# Mutations of a helical minibinder against a Sphingomonas hemerythrin-like protein

A tryptophan stood out on the helical face of the target, a hemerythrin-like domain-containing protein from Sphingomonas. In the starting model, both interface helices of an 89-residue minibinder reached its indole ring. Nothing was assayed: all structures and effects on binding were computational predictions.

Target sequence: MPIAKLEREHRRILELAGSLEAIVAGPRPETPGLLMLARWNFTREVLSHLSNDDALVVVPLMGDRRPHIAQLAIQSRAQLRSLYDDFENHMDRWKGLPATTEWSYYRRDVQALIRRLRARIAAEESGIHHFLPVQRADPQPGLPADRRGVATE

Starting binder: MADDLSFTDRLFGRIMALFILEFVESLKSYLESADDDDDDDDDVGEELEDFIESLRRHLRKAFPDDPDAQRAMERELDRLEERLRRRRR

Predicted complex (target, then binder):
Amino acid sequence: MPIAKLEREHRRILELAGSLEAIVAGPRPETPGLLMLARWNFTREVLSHLSNDDALVVVPLMGDRRPHIAQLAIQSRAQLRSLYDDFENHMDRWKGLPATTEWSYYRRDVQALIRRLRARIAAEESGIHHFLPVQRADPQPGLPADRRGVATE
Amino acid sequence: MADDLSFTDRLFGRIMALFILEFVESLKSYLESADDDDDDDDDVGEELEDFIESLRRHLRKAFPDDPDAQRAMERELDRLEERLRRRRR
């Protein structure tokens, strides 16, 4: 069932966000090792999740027969593209360990990115996930378990 | 719709490539500061080796259709892993 998978991914992301946030809230590290690991784990998990979220929730609901749900999915997809742009801009701006004079700017950028991600997670779990039918997104027609390449339905 | 899935895969790859390149440069800099101490390096070193293995698994997505880049980056990761092992002794 894709909702359960996506919400497990949400919990993992929130854990990684907390780890990264704890590092940037503290003093600038003298070596980049722990920051790199936290940044990599967070970024990799988020990007994988956004791809899954797009394929399993957003794109299918853009075709929903109920117009208000399709419109919510369209708005959600625009936010999703904006999150990818934010991540790319963040990675392009912050190459390597930020200089001491830039550490507070780096902290704020990371915190802003995490805040936007937390807000999307909360909105999805309180909203758009409720419009996915147990069978509609998945079994019928499912993705991770039953819908991924299965045409017998 | 297939274009939409390809869109997110392409963005994943671009951002991953940026991160791998940055990681390699950051780790080179870390290893060049050879006067770092001892005990904490063992724990960090182990995590960095696991991280390098994870990056190997993403090279094809980060550098799609570019096996020369994949091989070059794999060689860089191999060198860095060996330097980490020597430093942990």
């Amino acid at each position: 069932m894709p909702i359960a998978k996506l919400e497990r991914e949400h919990r993992r992301i929130l854990e990684l966000a907390g780890s990264l946030e704890a590092i940037v809230a503290g003093p600038r590290p003298e070596t980049p090792g722990l920051l790199m690991l936290a940044r990599w784990n967070f970024t990799r998990e988020v990007l994988s999740h956004l791809s899954n979220d797009d394929a399993l929730v957003v794109v299918p609901l853009m075709g929903d027969r109920r117009p208000h749900i399709a419109q919510l999915a369209i708005q959600s997809r625009a936010q999703l593209r904006s999150l990818y742009d934010d991540f790319e801009n963040h990675m392009d701006r912050w190459k390597g360990l930020p200089a001491t004079t830039e550490w507070s700017y780096y902290r704020r950028d990371v915190q802003a990115l995490i805040r936007r991600l937390r807000a999307r997670i909360a909105a999805e779990e309180s909203g758009i996930h409720h419009f996915l039918p147990v069978q509609r997104a998945d079994p019928q027609p499912g993705l991770p378990a039953d819908r991924r390449g299965v045409a017998t339905e | 719709m297939a274009d939409d899935l390809s869109f997110t895969d392409r963005l994943f790859g671009r951002i991953m490539a940026l991160f791998i390149l940055e990681f390699v440069e950051s780790l080179k800099s870390y290893l060049e500061s050879a006067d770092d101490d001892d005990d904490d390096d063992d724990d960090v070193g182990e995590e960095l080796e696991d991280f390098i293995e994870s990056l190997r698994r993403h090279l094809r997505k980060a550098f799609p259709d570019d096996p020369d880049a994949q091989r070059a980056m794999e060689r860089e990761l191999d060198r860095l892993e060996e330097r980490l092992r020597r430093r942990r002794r």

The tryptophan, target Trp40, lay among the nonpolar Met36, Leu37 and Leu47. Further along the site, target Tyr84 was surrounded by charged residues, including Arg81, Asp85 and Glu88. Every mutation was made in the binder and compared with the incumbent, the best design up to that point.

## F7Y

The complex with the F7Y mutant was predicted to be looser than with the starting design. Binder Phe7, in helix 1, had rested against target Arg81. The added hydroxyl may have been hard to accommodate, but the mutant could not be placed reliably, leaving the cause uncertain.

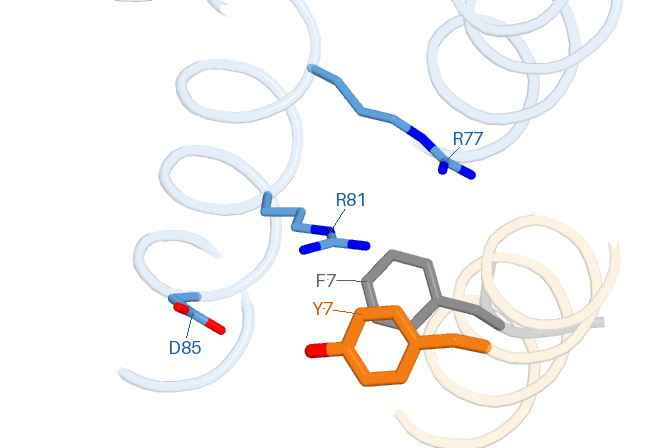
F7Y near target Arg77, Arg81 and Asp85, with the old side chain gray, the new one orange and target residues blue. Only one of the repeated predictions is pictured each time, with dashes for its possible hydrogen bonds; the text follows the consensus of the predictions, so the two can differ.

## F12W+E22L

With F12W+E22L, predicted affinity was lowered. In helix 1, Phe12 had contacted target Leu47, while Glu22 had paired with target Arg39 and leaned on Lys95. No dependable model of the complex emerged, and neither mutation could be blamed individually.

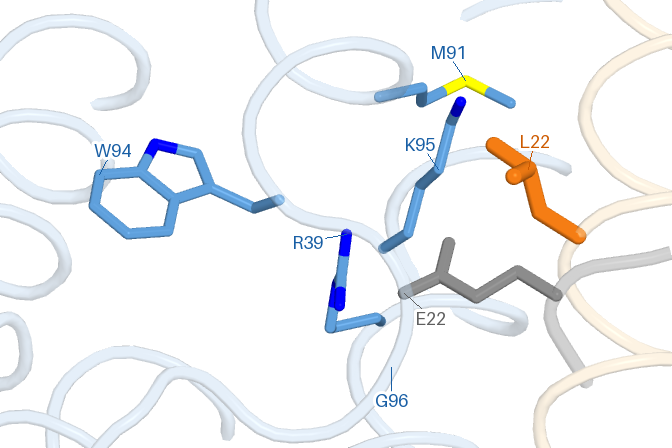
E22L near target Arg39, Met91 and Lys95.

## F23H

Introducing F23H was expected to weaken binding. Phe23 of helix 1 had covered target Met36, and the mutant had no convincing binding mode. A smaller, polar imidazole was plausibly a poor partner for methionine.

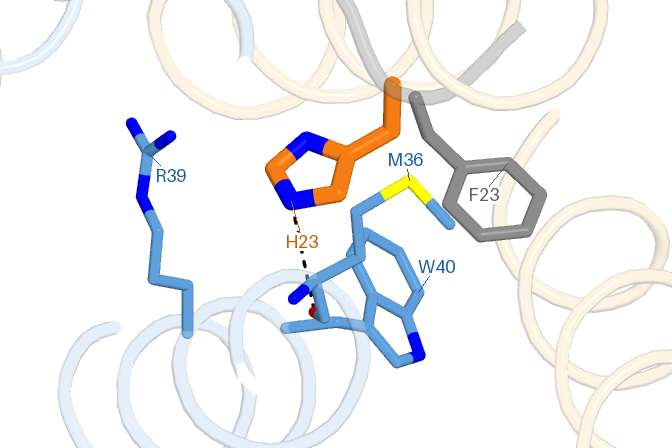
F23H near target Met36, Arg39 and Trp40.

## F12Y+H58F

The F12Y+H58F complex was likely no tighter or looser than the incumbent's. Binder Tyr12 preserved the contact with target Leu47, whereas Phe58, in helix 2, lost the steady contact that histidine had made with target Trp40. Binder Glu22 gained a hydrogen bond to that tryptophan, so losses and gains may have cancelled.

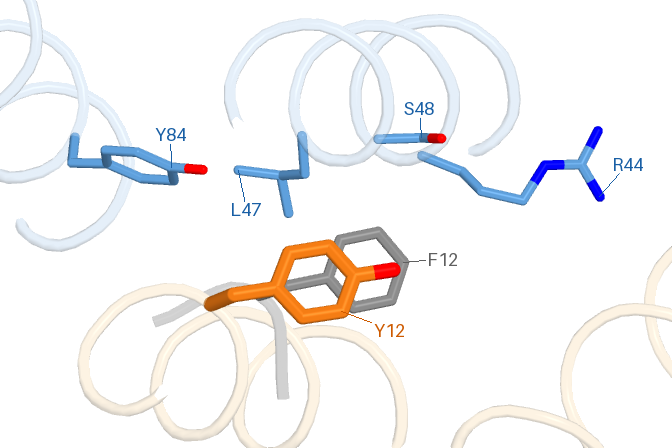
F12Y near target Leu47, Ser48 and Tyr84.

## L5A

For L5A, computed affinity was neither raised nor lowered. Leu5, early in helix 1, had no persistent partner, and alanine only grazed target Arg77. The position appeared peripheral.

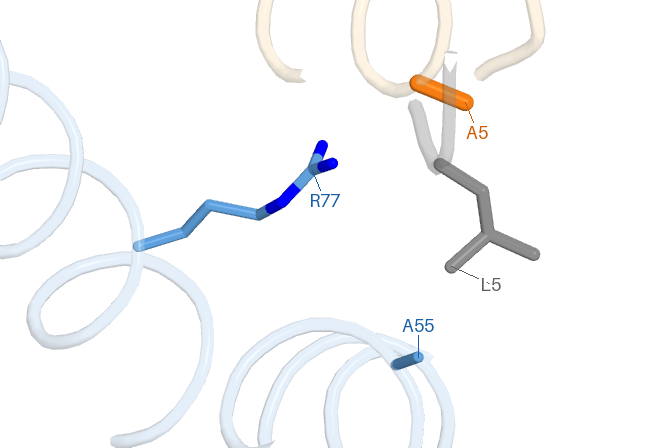
L5A near target Ala55 and Arg77.

## L55V

With L55V introduced, binding was expected to stay about the same. Both leucine and valine at this helix 2 position met target Trp40, suggesting that a shorter nonpolar side chain sufficed. The starting design remained the incumbent.

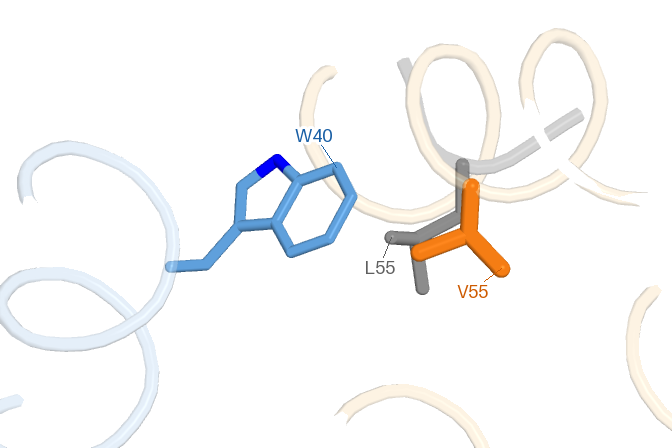
L55V beside target Trp40.

## E22G

The E22G complex was modelled as tighter, and this mutant became the incumbent. Glycine gave up the salt bridge to target Arg39 and merely brushed the target's Lys95–Gly96 loop. Elsewhere, binder Phe7 gained contacts with target Leu80 and Tyr84, and binder Ser54 hydrogen-bonded to target Trp40.

Although glycine usually destabilizes helices, removing the side chain may have let the binder settle more closely. Leucine, tried here alongside F12W, would not have offered that room.

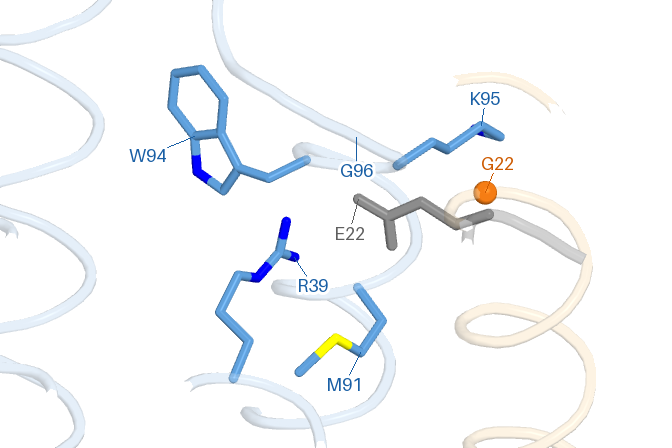
E22G near target Arg39, Lys95 and Gly96.

## L11R

L11R raised the predicted affinity and was carried forward. Leu11 of helix 1 had simply lain against target Tyr84. Arginine kept that contact, hydrogen-bonded to the Tyr84 backbone and formed salt bridges with target Asp85 and Glu88. Its aliphatic stem and charged tip seemed well matched to an aromatic ring bordered by acids. These gains evidently outweighed the loss of binder Asp4's backbone hydrogen bond to target Arg77 and of a contact between binder Leu5 and target Val59.

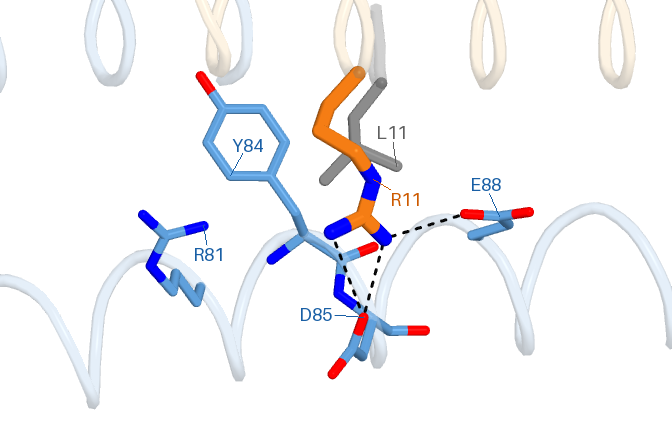
L11R near target Tyr84, Asp85 and Glu88.

## F7Q

Introducing F7Q was predicted to weaken binding greatly. Binder Phe7 had lain against target Arg81 and Tyr84, whereas glutamine scarcely reached Arg81. A new contact between binder Leu48 and target Leu37 did not compensate. Taken with F7Y, this suggested a preference for a wholly nonpolar ring.

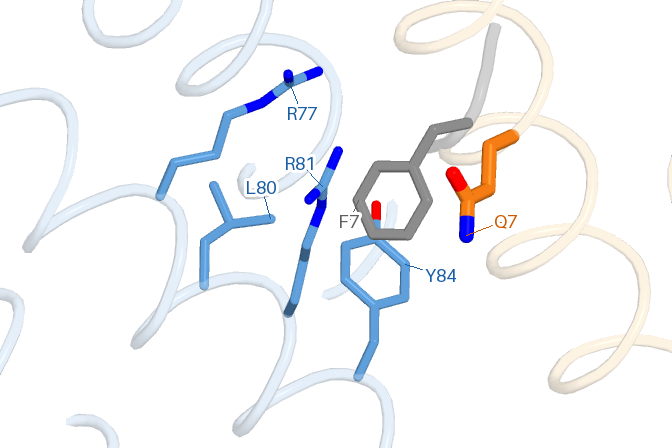
F7Q near target Leu80, Arg81 and Tyr84.

## L48R

The L48R complex was likely far looser than the incumbent's. Leu48, in helix 2, had only skimmed target Gly33, and arginine found no stable partner. Binder Leu51's predecessor at that position, Phe51, lost target Met36, while binder Met16 gained target Leu47. These small changes hardly explained the size of the effect; the charge may have disturbed packing between the binder's own helices.

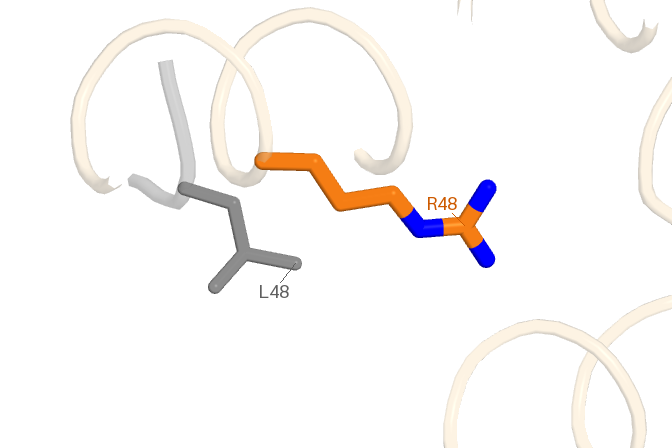
L48R with the old binder superimposed on the new pose, where no target residue is close enough to be drawn.

## R11V

With R11V, computed affinity fell. Valine still touched target Tyr84 but lost the backbone hydrogen bond and both salt bridges, while binder Leu18 gained a contact with target Asp92. Arginine had now outperformed two nonpolar residues, supporting a role for its polar interactions.

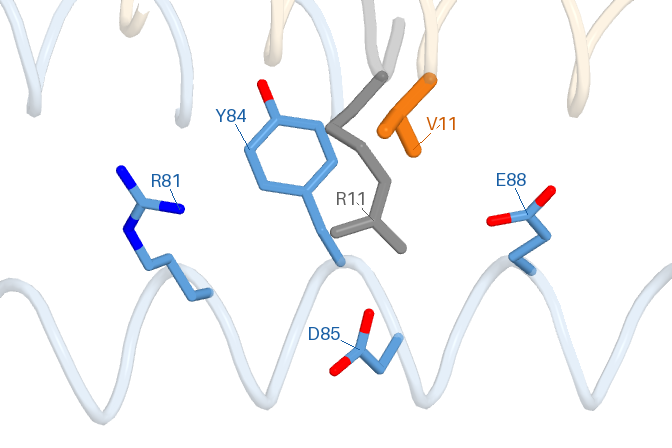
R11V near target Tyr84, Asp85 and Glu88.

## Y30I

Y30I was expected to weaken binding. Both residues, late in helix 1, contacted target Pro32, though a flat ring may have suited proline better. Binder Met16 lost target Thr43, but binder Asp4 gained salt bridges to target Arg77 and Arg81, so the contacts gave no clear explanation.

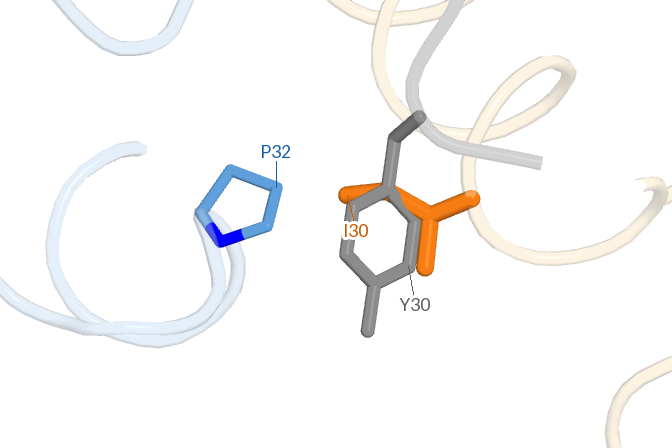
Y30I beside target Pro32.

## L18K+S26W

The L18K+S26W complex was predicted to be tighter, and both helix 1 mutations were retained. Leu18 had rested against target Glu88; lysine contacted and formed salt bridges with both Glu88 and Asp92. Ser26 had barely reached the target's Lys95–Leu97 loop, whereas tryptophan spread across it and onto Pro32.

Binder Glu47 also gained target Gly33 and Leu34, while binder Tyr30 lost Pro32 and Met16 lost Thr43. Charge pairing and broader surface coverage were both plausible benefits, but their contributions were not separated.

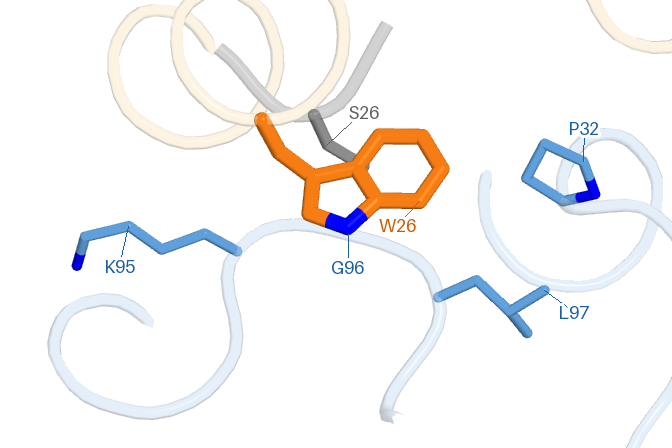
S26W near target Pro32, Lys95, Gly96 and Leu97.

## H58V

H58V lowered the modelled affinity. Binder His58 had spanned target Trp40 and Arg44, while valine reached only Trp40. Shorter reach might have been responsible, although phenylalanine had been tolerated here without a steady contact, in an earlier background and together with F12Y.

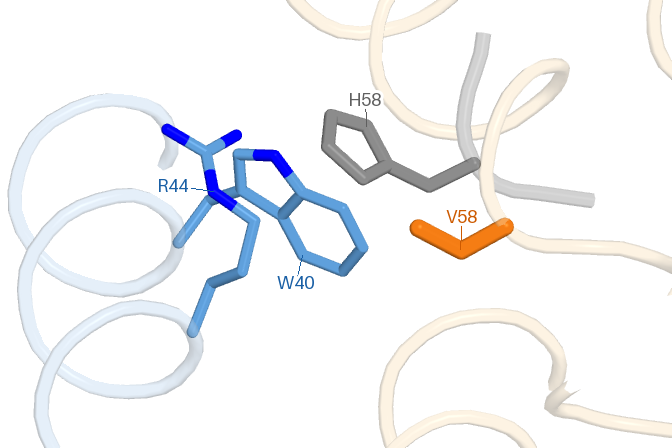
H58V near target Trp40 and Arg44.

## T8M

Introducing T8M was predicted to weaken binding. Thr8 of helix 1 had hydrogen-bonded to target Ser51 and nestled against Asp54 and Tyr84. Methionine kept the latter two contacts but lost Ser51. Binder Phe7 also lost target Arg81, and Arg11 lost its bond to the Tyr84 backbone, suggesting that the longer side chain displaced its neighbors.

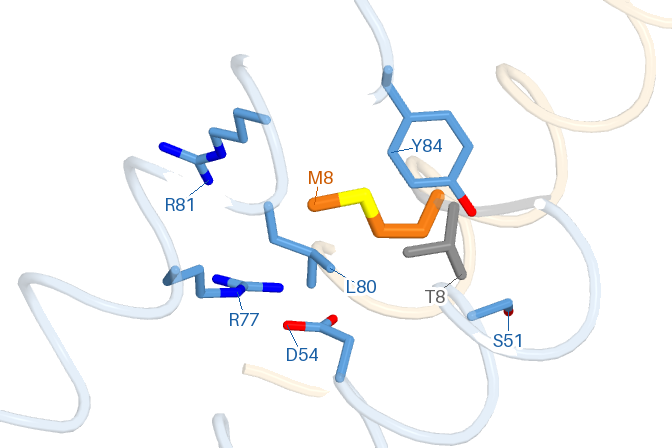
T8M near target Ser51, Asp54 and Tyr84.

## F51L

The F51L complex was likely tighter, and the mutant replaced the incumbent. Leucine, in helix 2, touched the same target residues as phenylalanine: Met36, Leu37 and Trp40. Binder Glu47 and Asp50 gained contacts with target Leu37 and Tyr30 regained Pro32, although binder Phe23 lost a backbone hydrogen bond to target Lys95. The smaller side chain may have allowed helix 2 a closer approach.

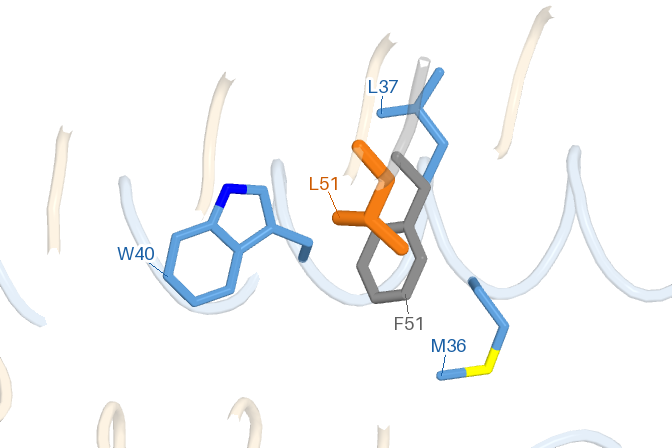
F51L near target Met36, Leu37 and Trp40.

## T8S+L55M

T8S+L55M left predicted affinity essentially unchanged and was not retained. Binder Ser8 stayed against target Ser51 and Tyr84 and hydrogen-bonded to Asp54, while binder Met55 kept target Trp40. Gains elsewhere, including a hydrogen bond from binder Asp9 to target Ser51, came with the loss of binder Asp4's salt bridge to target Arg81. Both mutations seemed to preserve the chemistry of their positions.

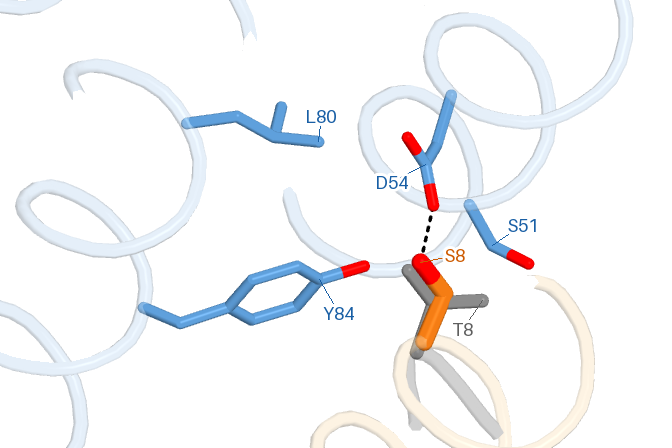
T8S near target Ser51, Asp54 and Tyr84.

## The resulting design and the target's preferences

The best design carried L11R+L18K+E22G+S26W+F51L. It was predicted to bind far better than the starting design, with a confidently modelled interface.

Final binder: MADDLSFTDRRFGRIMAKFILGFVEWLKSYLESADDDDDDDDDVGEELEDLIESLRRHLRKAFPDDPDAQRAMERELDRLEERLRRRRR

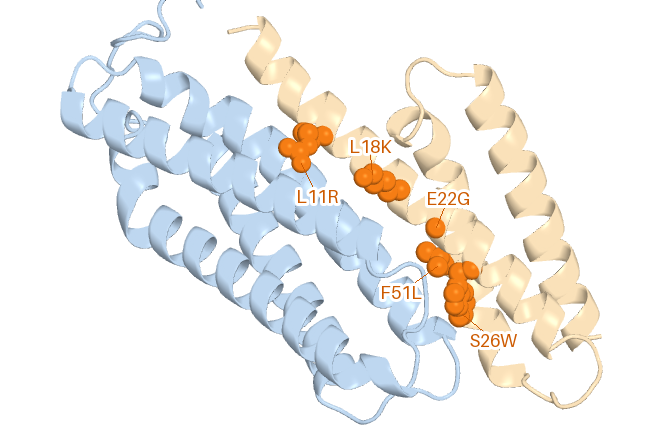
The final complex, with the target pale blue, the binder pale orange and side chains that differ from the start as orange spheres.

The predictions favored nonpolar cover for the target's Met36, Leu37, Trp40 and Leu47, supplied by binder Phe12, Ile15, Met16, Phe19, Phe23, Leu51 and Leu55. Leucine was preferred to phenylalanine at position 51, while position 55 tolerated other nonpolar side chains. Binder Ser54 and His58 completed the surroundings of Trp40.

Around target Tyr84, the models favored phenylalanine at binder position 7, a small hydroxyl-bearing residue at 8 and arginine at 11. The target's acidic Asp85, Glu88 and Asp92 were met by binder Arg11, Arg14 and Lys18. Near the target's Pro32 and Lys95–Leu97 loop, the favored arrangement was glycine at 22, tryptophan at 26 and tyrosine at 30, with Trp26 and Lys18 supported only as a pair.

The predictions argued against polar replacements for binder Phe7 or Phe23, a long side chain at 8, valine at 11 or 58, isoleucine at 30 and, strongly, arginine at 48.